# Nanobody mutations against a Loktanella Hpt domain-containing protein

The target is an Hpt domain-containing protein from Loktanella: MNTVTVLECNRSPLMDPAPLSEIYRDLGDKVAEETICRALEDLAIRLNRLQDIRAIAEFDELTRQANRMAAVAQGIGLTEVSTAARHVAVCAQQKNGVALEATLCRLERGFDLAISQVWDFRDF

The starting nanobody, numbered sequentially along the chain: QVQLVESGGGLVQAGGSLRLSCAASGFTFSILPIYWYRQAPGKEREWVAAINYNGGRTEYADSVKGRFTISRDNAKNTVYLQMNSLKPEDTAVYYCYVKGFDGYWGQGTQVTVSA

Structure prediction before any mutation:
């Protein structure tokens, strides 16, 4: 990331642009957009599922599903979402309810911001 | 493709209320932030309100804050703008907008607020 350090010195990158760029190159604009939208919808569904699982205190399932969400997010370059989902998994495994709630809030906020960055991707 | 249709505009006296709707069709409404803009005659289109993909975060222009409320119903693919305490300066064509990758505007609905 040396080439963009100056442009982003006052905020953390929310994503790695390489996976999205590759999807556009391989599939063309229309198919890439459909593919990316489908992936984002899948992540939104997974995030809602984590909240449901947390509400019934199924911590082992929460750990598994948070790690699965992290993998999906990583695969399309949403590195901050992936990291936040991994932190949810860790807090769920530890059964630390206060930390779990905080990390879930950060995951939700991070995903909301990541959606905005994905929609702005073509402006880079 | 996303298609947006605004409705609910009309003529109302100052102090009155209107509720605008924006019905969406096309691909993935549930992951799209939705925006309301307005354009008065002879003026540039201006942003009014925004709502994130699930309704959990909303933002408003200072000129409408406290009077307008944006909401969404993803099951119905619809965004709403509740407009209370309307003023003559709120008179404009109101548009919903989704950024997506290509940006889409509705055709607009006229709101006229008489003194």
């Amino acid at each position: 990331m040396n080439t963009v350090t100056v442009l982003e010195c006052n905020r953390s990158p929310l994503m790695d642009p390489a996976p999205l760029s590759e999807i556009y190159r391989d599939l063309g604009d229309k198919v890439a957009e459909e593919t990316i939208c489908r992936a984002l919808e899948d992540l939104a569904i997974r995030l809602n599922r984590l909240q449901d699982i947390r509400a019934i205190a199924e911590f082992d399932e929460l750990t598994r599903q948070a790690n699965r969400m992290a993998a999906v997010a990583q695969g399309i370059g949403l590195t901050e979402v992936s990291t936040a989902a991994r932190h949810v998994a860790v807090c769920a495994q530890q059964k630390n309810g206060v930390a779990l709630e905080a990390t879930l809030c950060r995951l939700e906020r991070g995903f909301d911001l990541a959606i905005s960055q994905v929609w702005d991707f073509r402006d880079f | 493709q996303v298609q947006l249709v605004e409705s609910g505009g009309g003529l109302v006296q100052a102090g009155g209320s209107l509720r605008l709707s924006c019905a969406a069709s096309g691909f993935t409404f549930s992951i799209l932030p939705i925006y309301w803009y307005r354009q008065a005659p002879g003026k540039e289109r201006e942003w009014v309100a925004a709502i994130n993909y699930n309704g959990g975060r909303t933002e408003y222009a200072d000129s409408v804050k406290g009077r307008f409320t944006i909401s969404r119903d993803n099951a119905k693919n619809t965004v709403y703008l509740q407009m209370n305490s309307l003023k003559p300066e709120d008179t404009a064509v109101y548009y919903c907008y989704v950024k997506g990758f290509d940006g889409y505007w509705g055709q607009g609905t006229q709101v006229t607020v008489s003194a």

All structures and binding effects described here are computed, not measured.

## N54D

The binder's Asn54, in CDR2, makes no steady contact with the target. Suppose N54D were present: would the nanobody be predicted to bind more poorly?

Yes, much more poorly, so the starting design remains the incumbent, the best so far. The mutant cannot be placed reliably on the target. One possible reason is repulsion between the new carboxylate and the target's nearby Glu108.

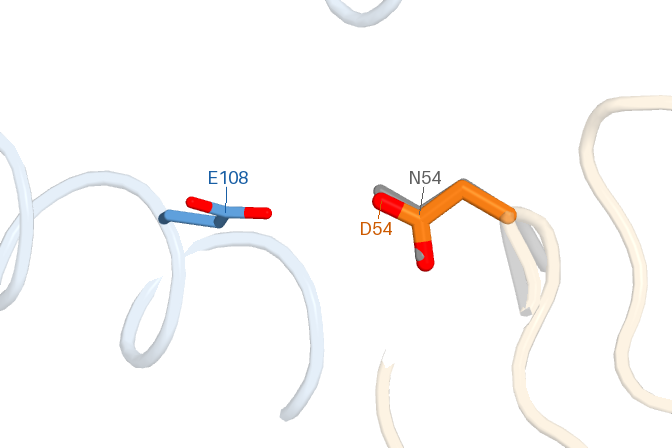
N54D laid onto the starting pose near Glu108, with the old side chain gray, the new one orange and target residues blue. Throughout, dashed lines are the polar contacts of just the one model drawn; the text counts only contacts that most of the models share.

## L32I

Leu32 in CDR1 rests against the target's Trp119. How would L32I change the modelled interaction?

It would weaken it, and Leu32 stays. No dependable pose emerges. Isoleucine is similarly hydrophobic but branches closer to the backbone, which may suit this loop less well.

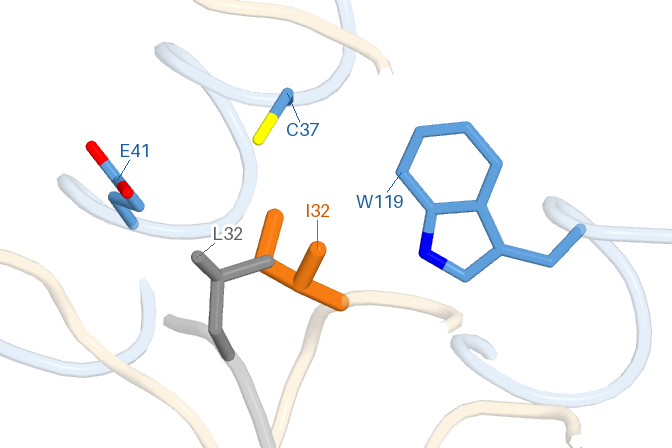
L32I with the target's Cys37, Glu41 and Trp119.

## P33A/Y53F

Pro33 in CDR1 touches the target's Ile115, while Tyr53 in CDR2 lies against its Phe111, Asp112 and Ile115. What is the expected affinity change for P33A/Y53F?

A decrease, so neither mutation is kept. The binding geometry becomes uncertain, and the loss of proline's rigidity cannot be separated from that of tyrosine's hydroxyl.

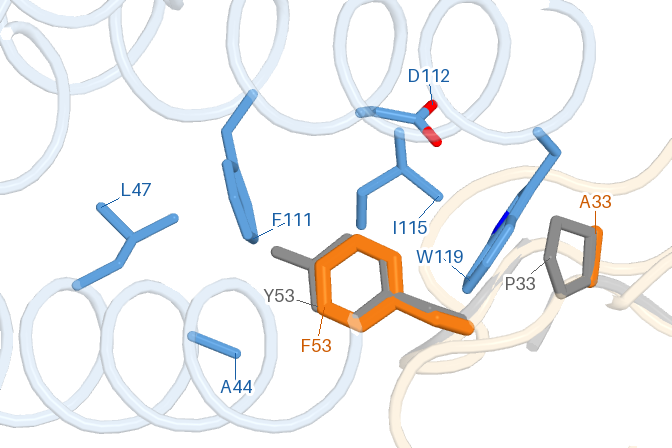
P33A/Y53F laid onto the starting pose near the target's Phe111, Asp112, Ile115 and Trp119.

## P33E/N52H

Alongside Pro33's contact with the target's Ile115, Asn52 in CDR2 packs against and hydrogen-bonds to the target's Asp112. Is P33E/N52H predicted to be a stronger or weaker binder than the incumbent?

Stronger, and it becomes the incumbent. The binder's new Glu33 hydrogen-bonds to the target's Ser116 and meets Trp119, whereas His52 only grazes Asp112 and Ser116. The binder's Tyr53 gains contact with Ala44 and a backbone hydrogen bond to Asp112, and its Arg57 packs against Asp112, though its Phe101 leaves Arg122. These added contacts may explain the gain, but neither mutation can be credited alone.

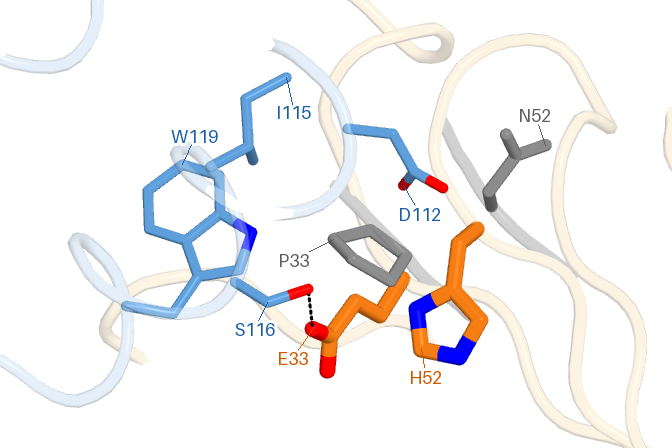
P33E/N52H with the target's Asp112, Ile115, Ser116 and Trp119.

## G100Y/D102R

In CDR3, Gly100 hardly reaches the target's Trp119, and Asp102 sits near the target's Glu33. With G100Y/D102R, would the nanobody be expected to bind more poorly?

No, far better, and both mutations are carried forward. Tyr100 packs against the target's Cys37 and Trp119, and Arg102 forms a salt bridge with the target's Glu33. Filling space with a ring and turning repulsion into attraction could both help.

Elsewhere, the binder's Ser30 gains a hydrogen bond to Glu41, and His52 bonds to and packs against Asp112. The binder's Glu33 loses its contacts, and Tyr53 its backbone hydrogen bond.

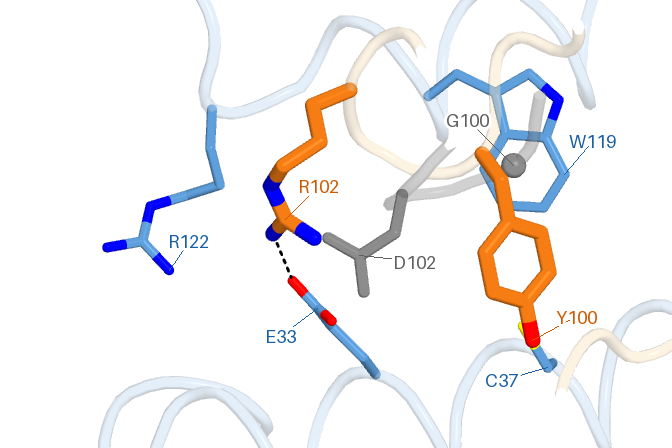
G100Y/D102R with the target's Glu33, Cys37, Trp119 and Arg122.

## N54Y/R57Q

In the incumbent's CDR2, Asn54 hydrogen-bonds to the target's Glu108, and Arg57 forms a salt bridge with Asp112. What would N54Y/R57Q do to the predicted interaction?

It would weaken it greatly, and the incumbent stands. Tyr54 hydrogen-bonds to Glu108 and the Leu47 backbone, and lies against both residues and Asn48. Neutral Gln57, however, scarcely reaches Asp112. The lost salt bridge plausibly outweighs the new packing, although the tyrosine could carry its own cost.

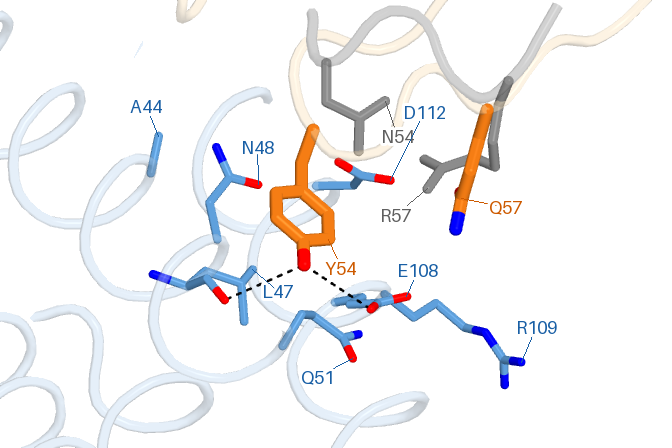
N54Y/R57Q with target residues including Leu47, Asn48, Glu108 and Asp112.

## E33P

The binder's Glu33 now has no lasting contact with the target. What affinity change is expected if E33P restores the original proline?

A large decrease, with no reliable pose, so the glutamate stays. Direct contacts do not explain this. Proline may constrain the backbone in a way that suits this interface poorly.

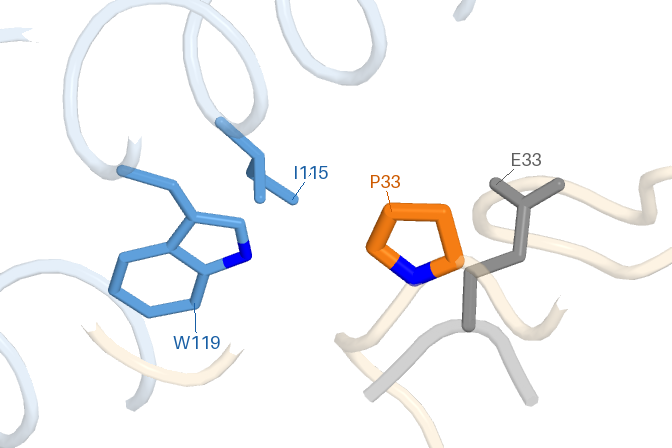
E33P with the target's Ile115 and Trp119.

## F101P/R102D

Phe101 in CDR3 nestles among the target's Glu33, Ile36, Cys37 and Trp119, and Arg102 pairs with that same glutamate. Is F101P/R102D computed to bind more strongly or more weakly than the incumbent?

Much more weakly, and it is dropped. The mutant has no convincing placement. It removes an aromatic ring from a largely hydrophobic patch and puts an acid back where it faced another acid, and either could be responsible.

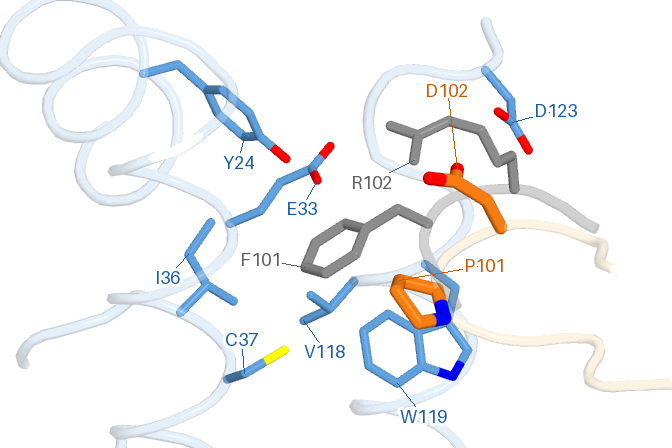
F101P/R102D laid onto the incumbent's pose near the target's Glu33, Ile36, Cys37 and Trp119.

## H52N

The binder's His52 touches and hydrogen-bonds to the target's Asp112. If H52N brought back the original asparagine, would predicted binding be poorer?

No, better, and this mutant is the new incumbent. Asn52 makes the same kinds of contact, and the binder's Glu33 now lies near the like-charged Asp112, so the contacts offer no clear explanation. The smaller amide may simply fit better. The result also hints that the earlier gain from P33E/N52H owed more to the glutamate.

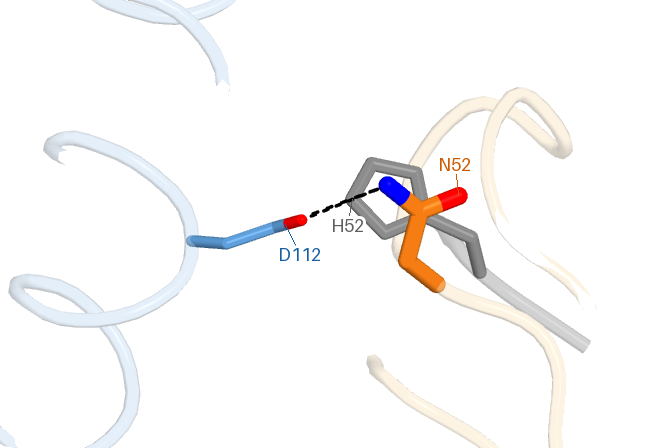
H52N with the target's Asp112.

## N52Y/F101G

The binder's Asn52 bonds to the target's Asp112, and Phe101 sits against the target's Glu33, Ile36, Cys37 and Trp119. How would N52Y/F101G alter the computed interaction?

It would weaken it sharply, so both mutations are discarded. Tyr52 finds no steady partner, and Gly101 only brushes the target's Tyr24, Glu33 and Trp119. In CDR1, Ile31 trades Cys37 and Trp119 for Phe111 and Ile115, Leu32 meets Trp119, and Thr28 loses Glu41. This reshuffling apparently cannot make up for the missing hydrogen bond and ring.

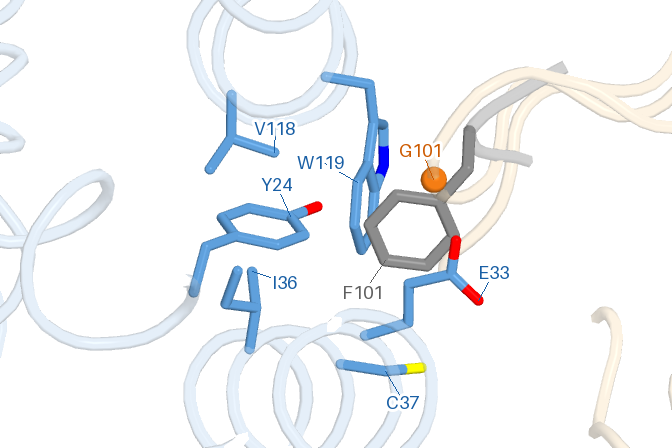
F101G, from the N52Y/F101G mutant, with target residues including Tyr24, Glu33, Ile36 and Trp119.

## K99L

Lys99 in CDR3 forms salt bridges with the target's Asp120 and Asp123, packs against Trp119, and hydrogen-bonds to Trp119 through its backbone. What is the expected effect of K99L on affinity?

A large decrease, and Lys99 is retained. Leucine preserves the packing and the backbone bond, but not the salt bridges. This single mutation therefore suggests that the positive charge matters greatly beside these aspartates.

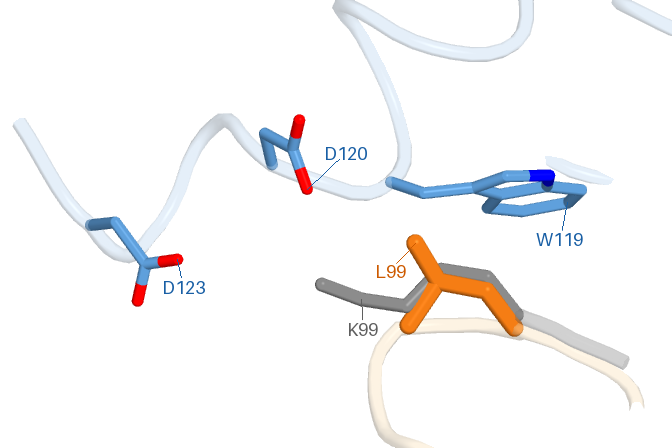
K99L with the target's Trp119, Asp120 and Asp123.

## S30Y/N52A

Ser30 in CDR1 hydrogen-bonds to the target's Glu41, as Asn52 does to Asp112. Does S30Y/N52A come out as a stronger or weaker binder than the incumbent in the model?

Weaker, and it is set aside. Tyr30 leans on Glu41 without a hydrogen bond, Ala52 has little contact with Asp112, and the binder's Tyr53 loses touch with Ala44. Giving up hydrogen bonds to these carboxylates is the likely cost, though each mutation's share is unknown.

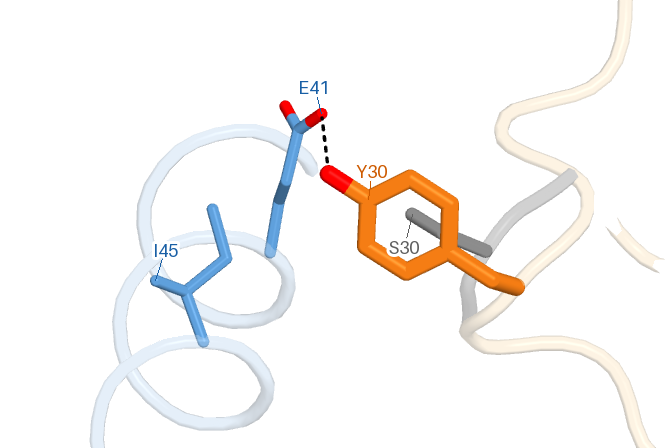
S30Y, from the S30Y/N52A mutant, with the target's Glu41 and Ile45.

## I31E/F101W

Ile31 in CDR1 contacts the target's Cys37, Leu40, Glu41 and Trp119, and Phe101 contacts the target's Glu33, Ile36, Cys37 and Trp119. Suppose the nanobody carried I31E/F101W: would it be a poorer binder in the prediction?

Yes, far poorer, and the incumbent holds. No trustworthy pose is found. Glutamate would bring a negative charge to a mostly nonpolar spot beside Glu41, while tryptophan may be too bulky for phenylalanine's place. Either might be enough.

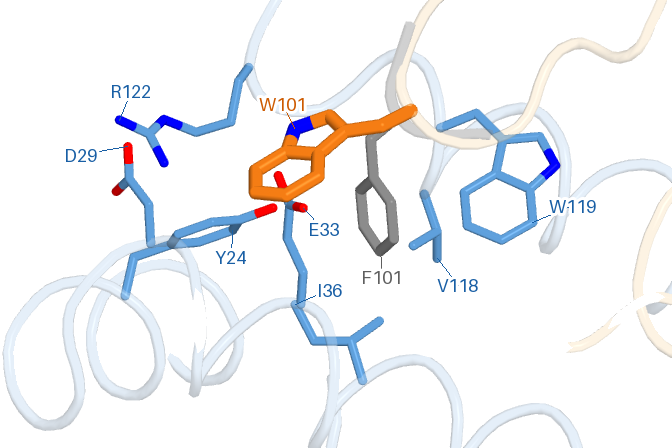
F101W, from the I31E/F101W mutant, laid onto the incumbent's pose near the target's Tyr24, Glu33, Ile36 and Trp119.

## T28Y/Y53E

Thr28 in CDR1 rests on the target's Cys37 and Glu41, while Tyr53 covers its Ala44, Phe111 and Ile115. How would the modelled interaction respond to T28Y/Y53E?

It would be much weaker, and neither mutation is adopted. The pose is left unresolved. A carboxylate seems a poor substitute for a ring on that hydrophobic surface, and a tyrosine at position 28 might also crowd the target's helix.

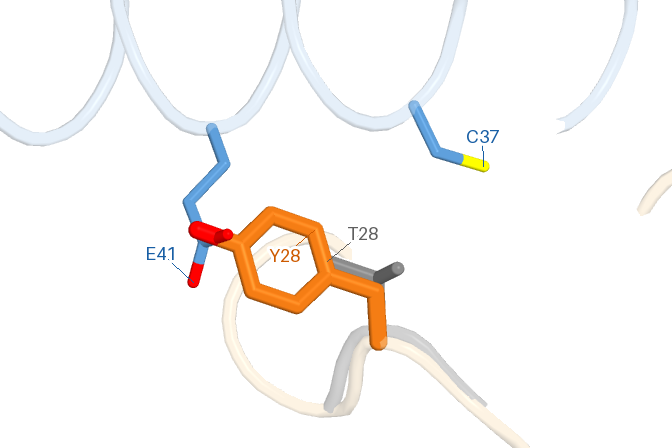
T28Y, from the T28Y/Y53E mutant, laid onto the incumbent's pose near the target's Cys37 and Glu41.

## R57Q/R102Y

The binder's Arg57 and Arg102 form salt bridges with the target's Asp112 and Glu33, respectively. Which way is affinity expected to move with R57Q/R102Y?

Steeply down, so both arginines stay. Gln57 makes only glancing contact with Asp112, and Tyr102 offers the target's Glu33 a hydrogen bond in place of a charge pair. The binder's Glu33 is no longer close to Asp112, but any relief appears small beside the lost salt bridges. Both mutants containing R57Q fare badly, though neither isolates it.

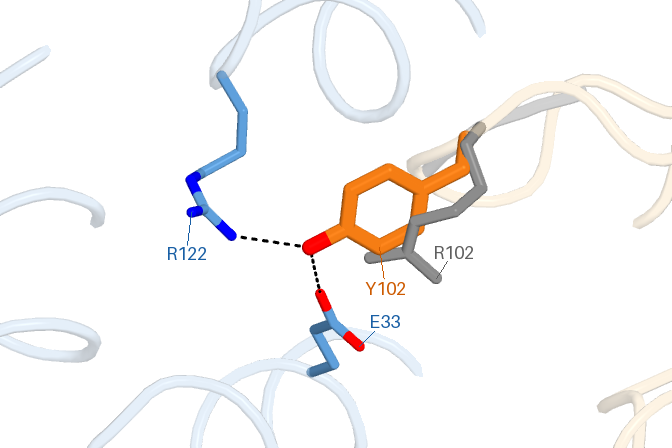
R102Y, from the R57Q/R102Y mutant, with the target's Glu33 and Arg122.

## N52V

The binder's Asn52 both packs against and hydrogen-bonds to the target's Asp112. Is N52V a stronger or weaker predicted binder than the incumbent?

Weaker, and Asn52 remains. Valine still touches Asp112 but cannot hydrogen-bond through its side chain, and the pose shifts. The binder's Glu33 moves from near Asp112 to bond with Ser116, while its Arg57 comes against the target's like-charged Arg109. The hydrogen bond at position 52 may help hold CDR2 in place.

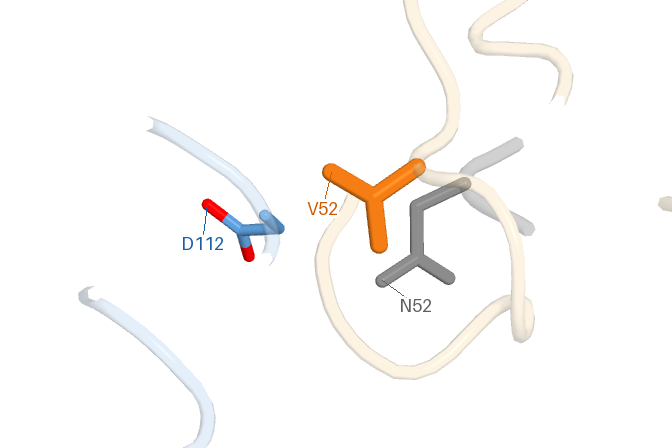
N52V with the target's Asp112.

## What this target wants from a binder

The best design overall carries P33E/G100Y/D102R, with position 52 back at asparagine. It has a confidently modelled interface and is predicted to bind far better than the start.

Its sequence is: QVQLVESGGGLVQAGGSLRLSCAASGFTFSILEIYWYRQAPGKEREWVAAINYNGGRTEYADSVKGRFTISRDNAKNTVYLQMNSLKPEDTAVYYCYVKYFRGYWGQGTQVTVSA

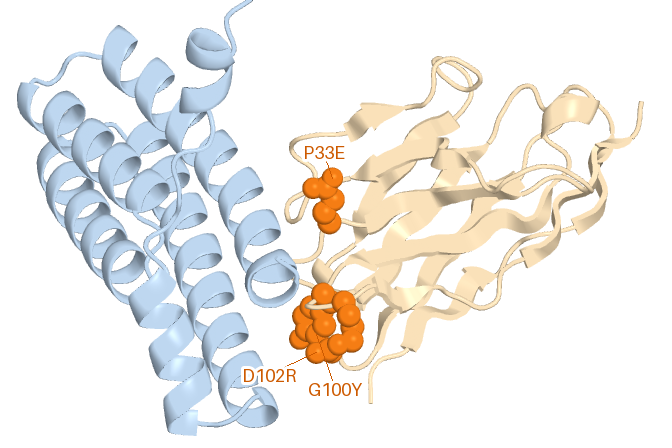
The final complex, with the target pale blue, the binder pale orange and side chains that differ from the start as orange spheres.

The predictions favor hydrophobic packing on the target's helices, flanked by positive charges. The binder's Ile31, Tyr100 and Phe101 gather around the target's Cys37 and Trp119, while Tyr53 covers Ala44, Phe111 and Ile115. Lys99 pairs with the target's Asp120 and Asp123, Arg57 with its Asp112, and Arg102 with its Glu33. Among these, only Lys99 is tested alone.

Small hydrogen-bonding side chains suit binder positions 30 and 52, facing Glu41 and Asp112, and asparagine does best at 52. Leucine is preferred to isoleucine at 32, and glutamate to proline at 33, for reasons the contacts leave unclear.

The predictions argue against neutralizing the basic residues, putting acids at 31, 53, 54 or 102, or replacing Phe101 with glycine, proline or tryptophan, though much of that evidence comes from paired mutations.